The target is a Fis family transcriptional regulator from Burkholderia.

Target sequence: MKRRHPLTKAHLLPLPAALVRQQQLRHHVALSMLLDQRAGPTQLAILLNVVEITYLLTSSAEVETVSLARFRQAEMALEACFGQLGEGSVTREFAQREAIEQILAVHDEQLLSVPSHRYLEAQERAKQLADARRSVIPDRS

Starting nanobody sequence: QVQLVETGGGLVQPGGSLRLSCTASGFSISDQRMTWYRQAPGKQRELVAVISHDGGSTNYTDSVRGRFTISRDNTKNMVYLQMNSLKPEDTAVYYCNVRMLLSWGQGTQVTVSS

In silico complex, binder last:
Amino acid sequence: MKRRHPLTKAHLLPLPAALVRQQQLRHHVALSMLLDQRAGPTQLAILLNVVEITYLLTSSAEVETVSLARFRQAEMALEACFGQLGEGSVTREFAQREAIEQILAVHDEQLLSVPSHRYLEAQERAKQLADARRSVIPDRS
Amino acid sequence: QVQLVETGGGLVQPGGSLRLSCTASGFSISDQRMTWYRQAPGKQRELVAVISHDGGSTNYTDSVRGRFTISRDNTKNMVYLQMNSLKPEDTAVYYCNVRMLLSWGQGTQVTVSS
């Protein structure tokens, strides 16, 4: 009888620590570049993905750590930055610094604690909606 | 072949009004957040207005809030920008876009001059 129960339990384990550190570094380097007005398409895509994954993991939790309004503010500001990219990197100060910093701080903690399957499911859902050009962050009206 | 075609620009005096239209083809806008941008000569393209997929939520950059209104007609696959109380600083090429699409249409020129 092969490893049926360990595969189920592996889905419940948090992400490996090395992967967590790699992802946290990747996210914060992208944020640093955005705040220094040097972000290009790659950095904006990384940050938008982090905003979306943070939302998906937050919306499935019993405790709201970031408001829907904060997620929408960060998303809109990042989308505005995509409008600038026809002339290279972002050249304007990012208007929602506090929102994006709060979101990344929350996501740093999520990477340390969420079960691996929830993280993978959130990534898959965000990718599906991104392929359809839809936001994972709902409009409340 | 996703395309967005902007129309409705023109020359108008300060205080005047224009209504821009954005016609989408190659995809349906009914599931999509849609955005108007503008680019003034020598400046970076900037976000002007955003509208949710069902039209229930809108947002605007501060310089146009209260003067511009974004709207949509999903049955015609169109997005609109009603521009009132136009000022010389509104002079720009206006573009519509859909989430994260990096290609742009030709835009429509709006010129506000006396």

Every structure and outcome here comes from computation, and none from measurement.

If the binder is given R99N (numbered sequentially along the chain), it is predicted to bind worse than the starting design, our first template. Arg99 in CDR3 forms salt bridges with the target's Glu52, Glu75 and Glu79, and lies against Leu48 and the Arg133 to Ser135 loop. Asparagine is probably too short to fill that space, though the variant gives no reliable pose to check.

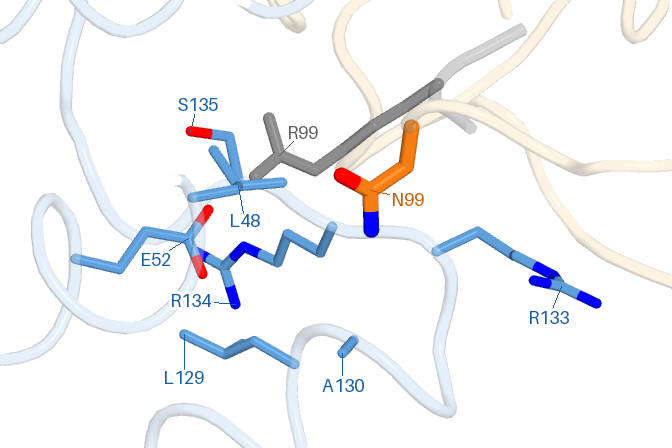
R99N near target Leu48, Glu52 and Arg133, with the old side chain gray, the new one orange and target residues blue. Dashes in these pictures mark polar contacts in a single prediction; the description keeps to bonds found in a majority of the models.

Following R99Y, predicted affinity is about maintained, and the template keeps arginine. Tyrosine gives up the salt bridges but still rests against the target's Leu48 and the same loop, and it hydrogen bonds to Glu52. Reach and a polar tip can apparently stand in for charge here.

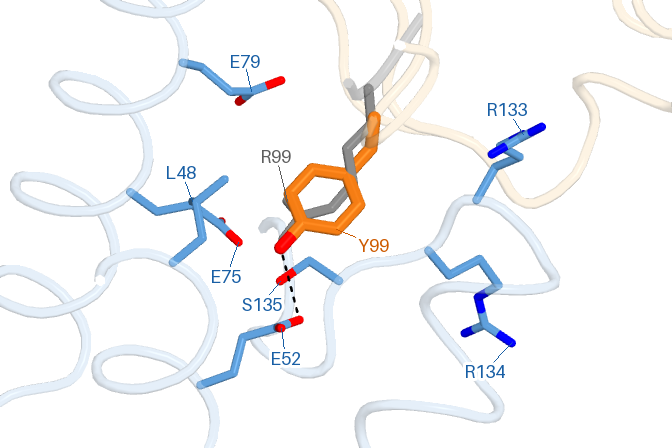
R99Y among target Leu48, Glu52, Glu75 and Arg133.

R99H seems to diminish predicted affinity. No dependable pose emerges, but histidine is shorter than tyrosine and mostly neutral, so it may replace neither arginine's packing nor its bond to target Glu52.

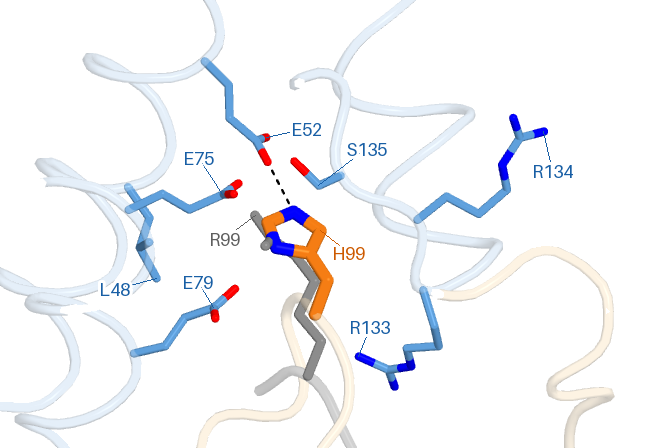
R99H with target Leu48, Glu52, Glu75 and Glu79.

Given R33M/R99G, the binder is expected to bind far worse. Besides Arg99, this removes Arg33 in CDR1, which pairs with the target's Glu75, Glu79 and Asp139. The variant cannot be placed confidently. Leaving that acidic patch without either arginine is a plausible cause, but the two edits' shares are unknown.

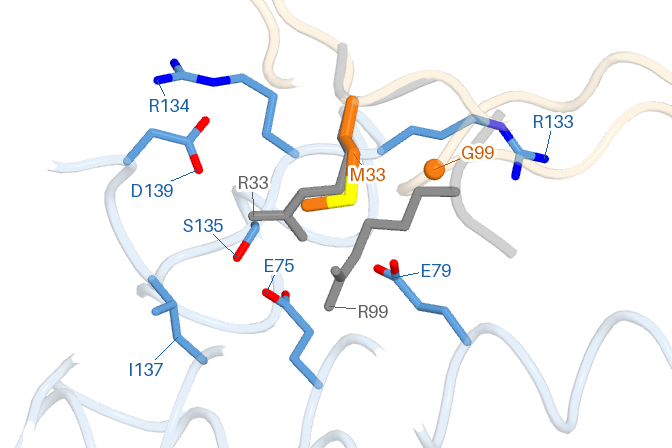
R33M/R99G laid onto the template's pose, near target Glu75, Glu79 and Asp139.

Predicted affinity following D31E/R33F decreases sharply. In the template, binder Asp31 touches target Arg134, while the variant has no trustworthy pose. Phenylalanine cannot make Arg33's salt bridges, which makes it the chemical suspect, although this pair alone cannot settle that.

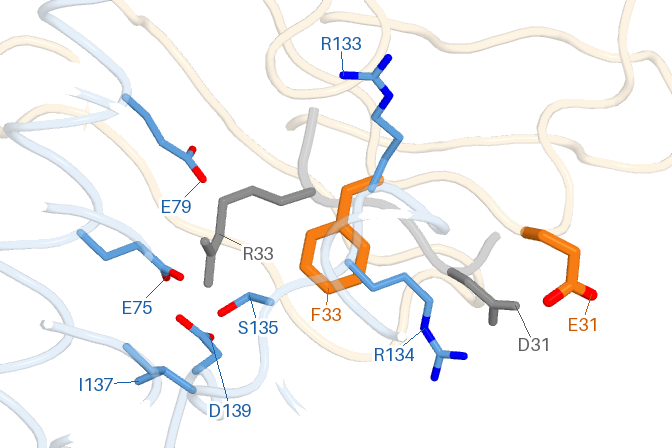
D31E/R33F beside target Glu75, Glu79, Arg134 and Asp139.

Q32K seems to enhance predicted affinity greatly, and this variant becomes the template. Gln32 in CDR1 hydrogen bonds to the backbone of target Ala132 and leans on Arg133; lysine keeps only the latter contact. Elsewhere, binder Gln44 picks up target Gln84. These small changes do not explain so large a gain.

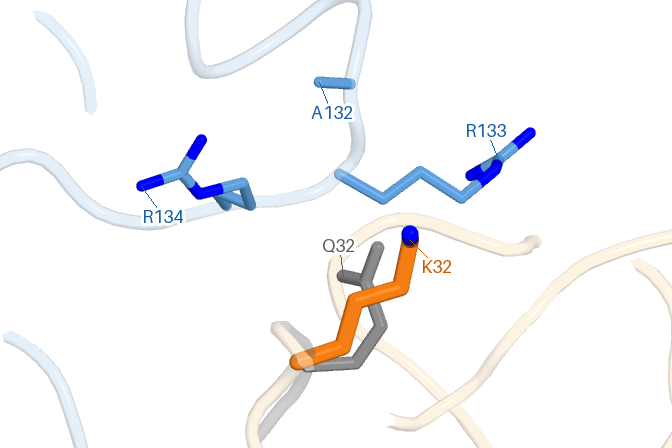
Q32K next to target Ala132, Arg133 and Arg134.

With R33K, the binder is predicted to bind worse. Lysine still pairs with the target's Glu75 and Glu79 but loses Asp139, which binder Ser57 now touches. Positive charge alone appears insufficient, perhaps because arginine's longer, broader side chain spans the site better.

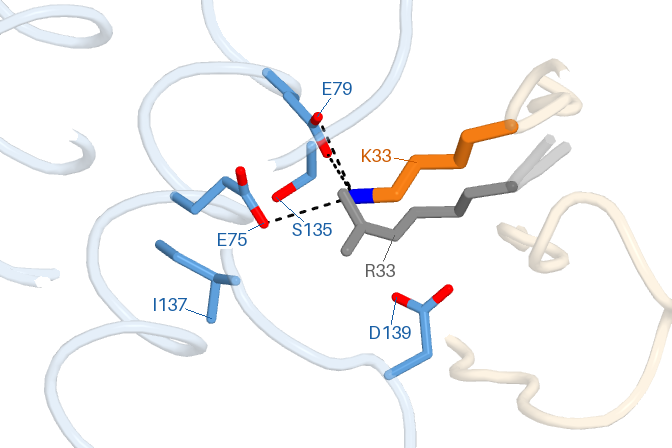
R33K facing target Glu75, Glu79 and Asp139.

Modelled affinity after S52T falls far below the template's. Both serine and threonine at this CDR2 position sit against target Asp139, so the contacts leave the loss unexplained. The added methyl group may be awkward in a tight spot.

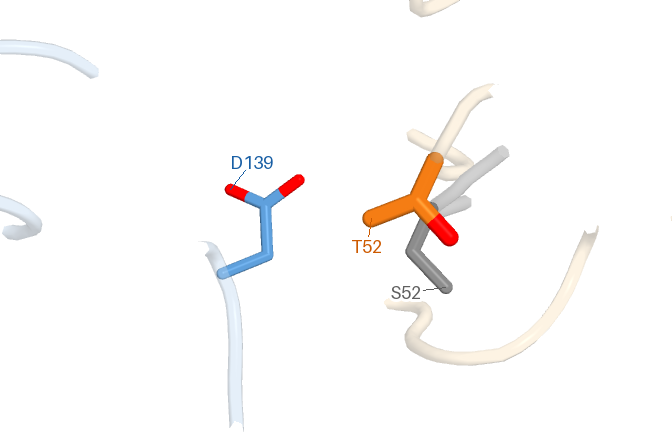
S52T alongside target Asp139.

L101E appears to improve predicted affinity and is carried into the template. Leu101 in CDR3 merely rests on target Arg133, whereas glutamate forms a salt bridge with it, a likely source of the gain. Binder Arg33 also acquires a backbone hydrogen bond to Arg133 and packing against Glu79, while binder Met100 loses its backbone bond to Arg133.

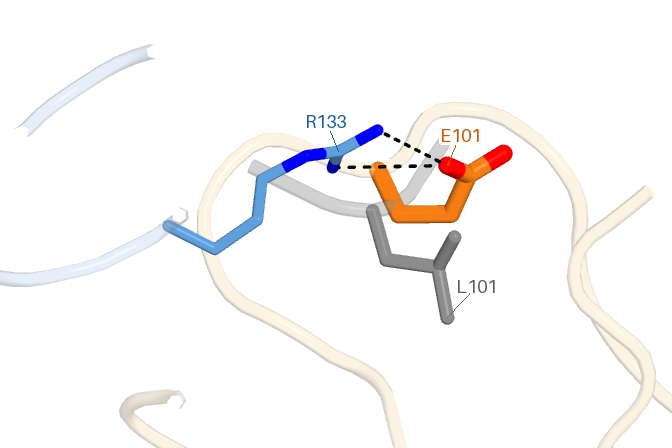
L101E alongside target Arg133.

If the binder is given L102F, it is expected to bind worse. Leu102 in CDR3 touches both Pro41 and Phe82 of the target, but phenylalanine keeps only Phe82, and the contacts that binder Arg33 just gained disappear. A branched aliphatic side chain seems to fit this hydrophobic patch better than a flat ring.

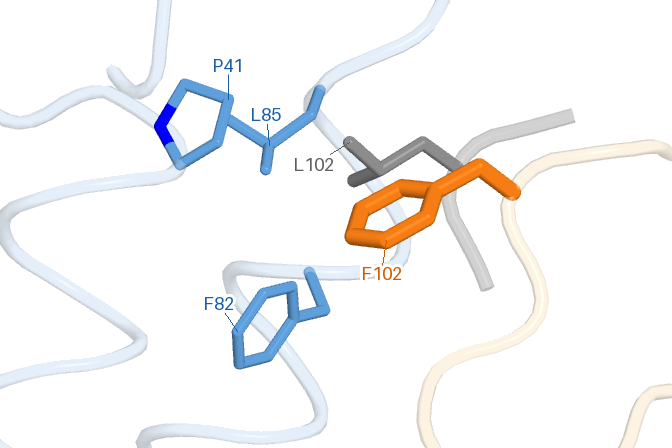
L102F near target Pro41, Phe82 and Leu85.

Following K32Y, predicted affinity decreases steeply. Tyrosine retains lysine's contact with target Arg133 and adds Ala132, yet binder Arg33 stops packing against target Glu79, and framework Arg45 loses its hydrogen bond to the backbone of target Gly83. The ring may gain local contact at the expense of the overall fit.

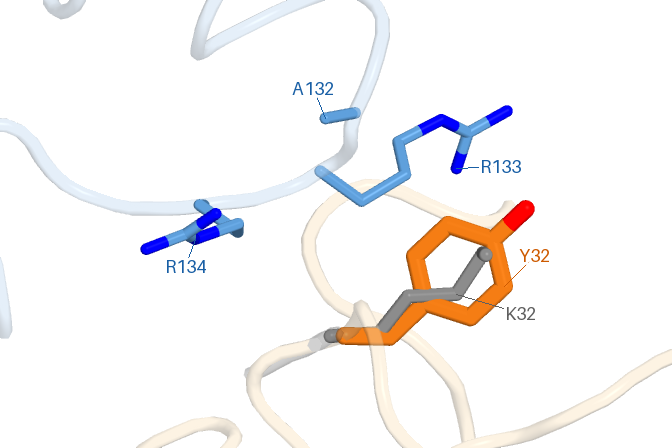
K32Y beside target Ala132, Arg133 and Arg134.

R33N seems to diminish predicted affinity severely. Asparagine trades the salt bridges to target Glu75 and Glu79 for hydrogen bonds, and the backbone bond to Arg133 goes. The pose shifts, with framework Tyr37 moving its hydrogen bond from the backbone of target Glu79 to that of Ala80. Possibly the short side chain reaches the acids only by displacing the binder.

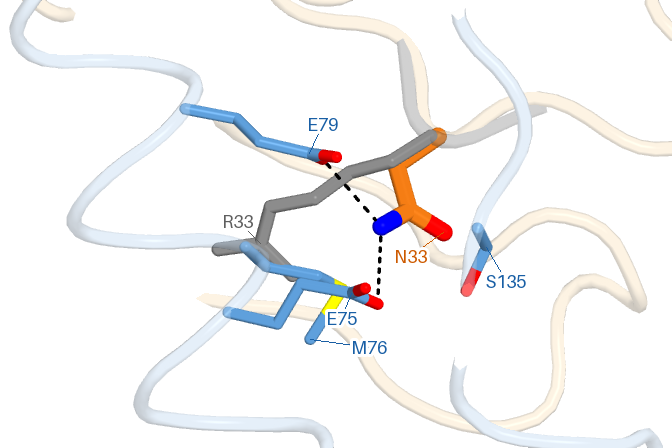
R33N near target Glu75, Met76 and Glu79, with the template laid onto the new pose.

Given R33M alone, the binder is predicted to bind worse. Methionine forfeits the salt bridges but preserves the packing against target Glu79 and the backbone bond to Arg133. The penalty is smaller than with asparagine, suggesting that arginine's long stem contributes along with its charge.

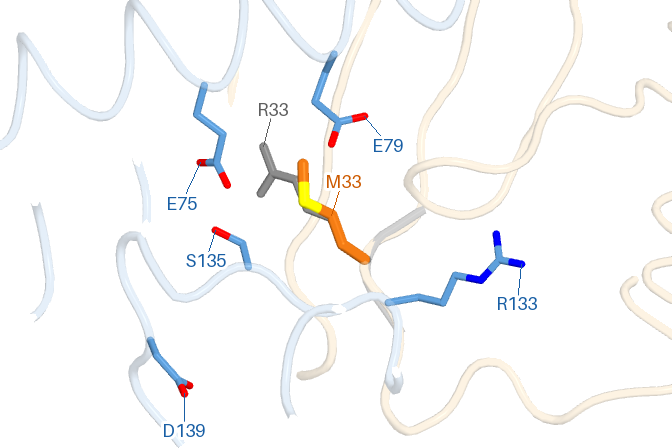
R33M with target Glu75, Glu79 and Arg133.

Predicted affinity following S57G/N59E increases, and both CDR2 edits join the template. Glu59 keeps asparagine's contact with target Met76 and adds packing and a salt bridge with Arg72. Where Ser57 lay against target Asp139, Gly57 hydrogen bonds to it through the backbone. Charge pairing, glycine's backbone freedom or both could be responsible, as neither edit is tested alone.

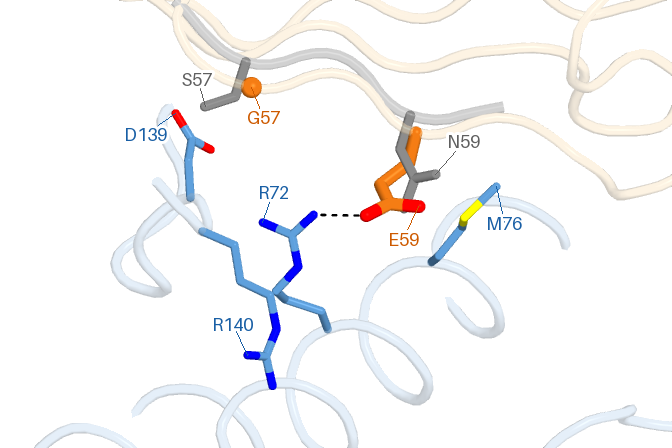
S57G/N59E near target Arg72, Met76 and Asp139.

D31F seems to leave predicted affinity intact, and the template is unchanged. Asp31 in CDR1 now only grazes the target's Ala132, Arg133 and Arg134, and phenylalanine just brushes Ala132 and Arg134. The position is probably too peripheral for a ring to bury much surface.

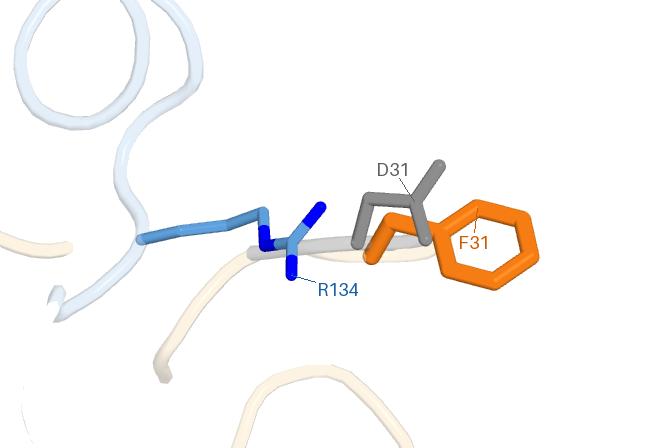
D31F next to target Arg134.

With D31E alone, the binder is expected to bind no differently, so Asp31 stays. Glutamate turns a glancing contact into a salt bridge with target Arg134, but an exposed ion pair may be worth little against competition from water. This also points to R33F as the likelier problem in D31E/R33F, albeit on an earlier template.

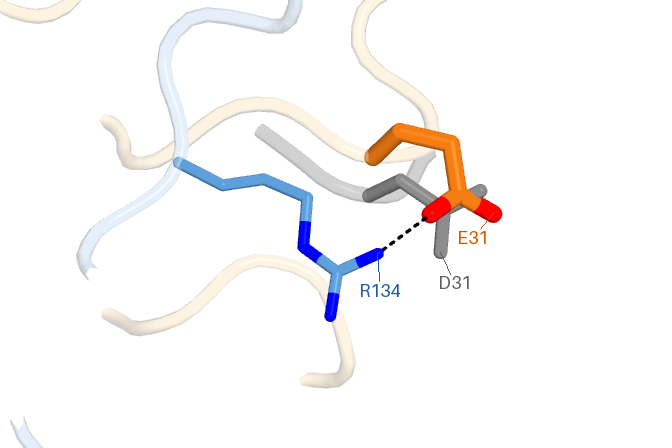
D31E next to target Arg134.

Computed affinity after G56S/R99V drops heavily. Valine keeps its packing and backbone bond with target Arg133 but loses Leu48, Arg134, Ser135 and all of arginine's salt bridges. In CDR2, Gly56 scarcely reaches target Asp139, Ser56 has no consistent partner, and neighbouring Gly57 loses its bond to Asp139. Shortening residue 99 is probably costly, though G56S may contribute.

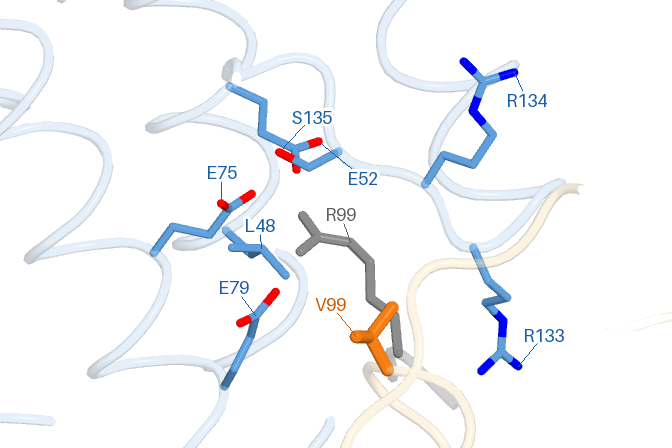
R99V among target Leu48, Glu52, Glu75, Glu79 and Arg133.

R33A seems to weaken predicted affinity greatly, and no convincing pose remains. A methyl group can neither pair with target Glu75 and Glu79 nor supply the packing of a long side chain, which fits the earlier results at this position.

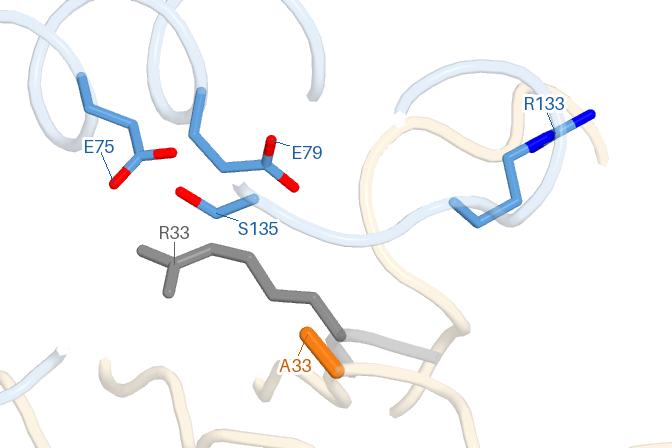
R33A with target Glu75, Glu79 and Arg133.

The best design overall carries Q32K/S57G/N59E/L101E. Its interface is modelled with confidence, and it is predicted to bind far better than the starting nanobody.

Final sequence: QVQLVETGGGLVQPGGSLRLSCTASGFSISDKRMTWYRQAPGKQRELVAVISHDGGGTEYTDSVRGRFTISRDNTKNMVYLQMNSLKPEDTAVYYCNVRMELSWGQGTQVTVSS

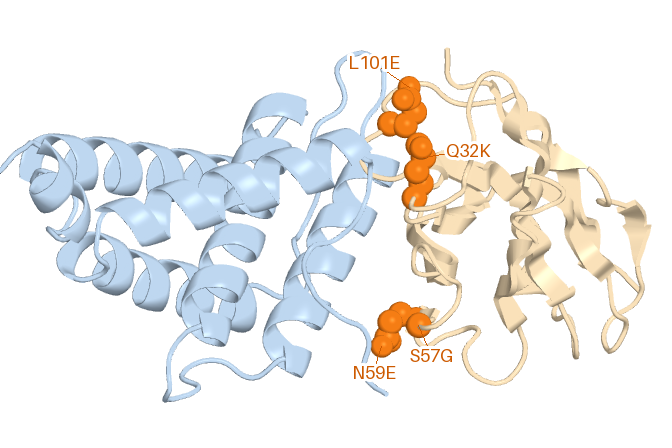
The final complex, with the target pale blue, the binder pale orange and the side chains that differ from the start as orange spheres.

Against this target, the predictions favor long side chains at binder positions 33 and 99, reaching into the acidic patch of Glu52, Glu75 and Glu79. Position 33 prefers arginine even to lysine, while 99 accepts arginine or tyrosine. Around that centre, they favor Lys32, for unclear reasons, and Glu101 opposite target Arg133. Gly57 and Glu59 are favored as a pair, facing target Asp139 and Arg72 respectively.

The modelled interface also uses binder Met100 and Leu102 to cover the hydrophobic surface around target Phe82, while framework Tyr37, Arg45, Leu47 and Trp104 line the target helix from Met76 to Gly83. Position 31 tolerates glutamate or phenylalanine without benefit. The predictions argue against shortening either central arginine, putting threonine in place of Ser52, or introducing tyrosine at 32 or phenylalanine at 102.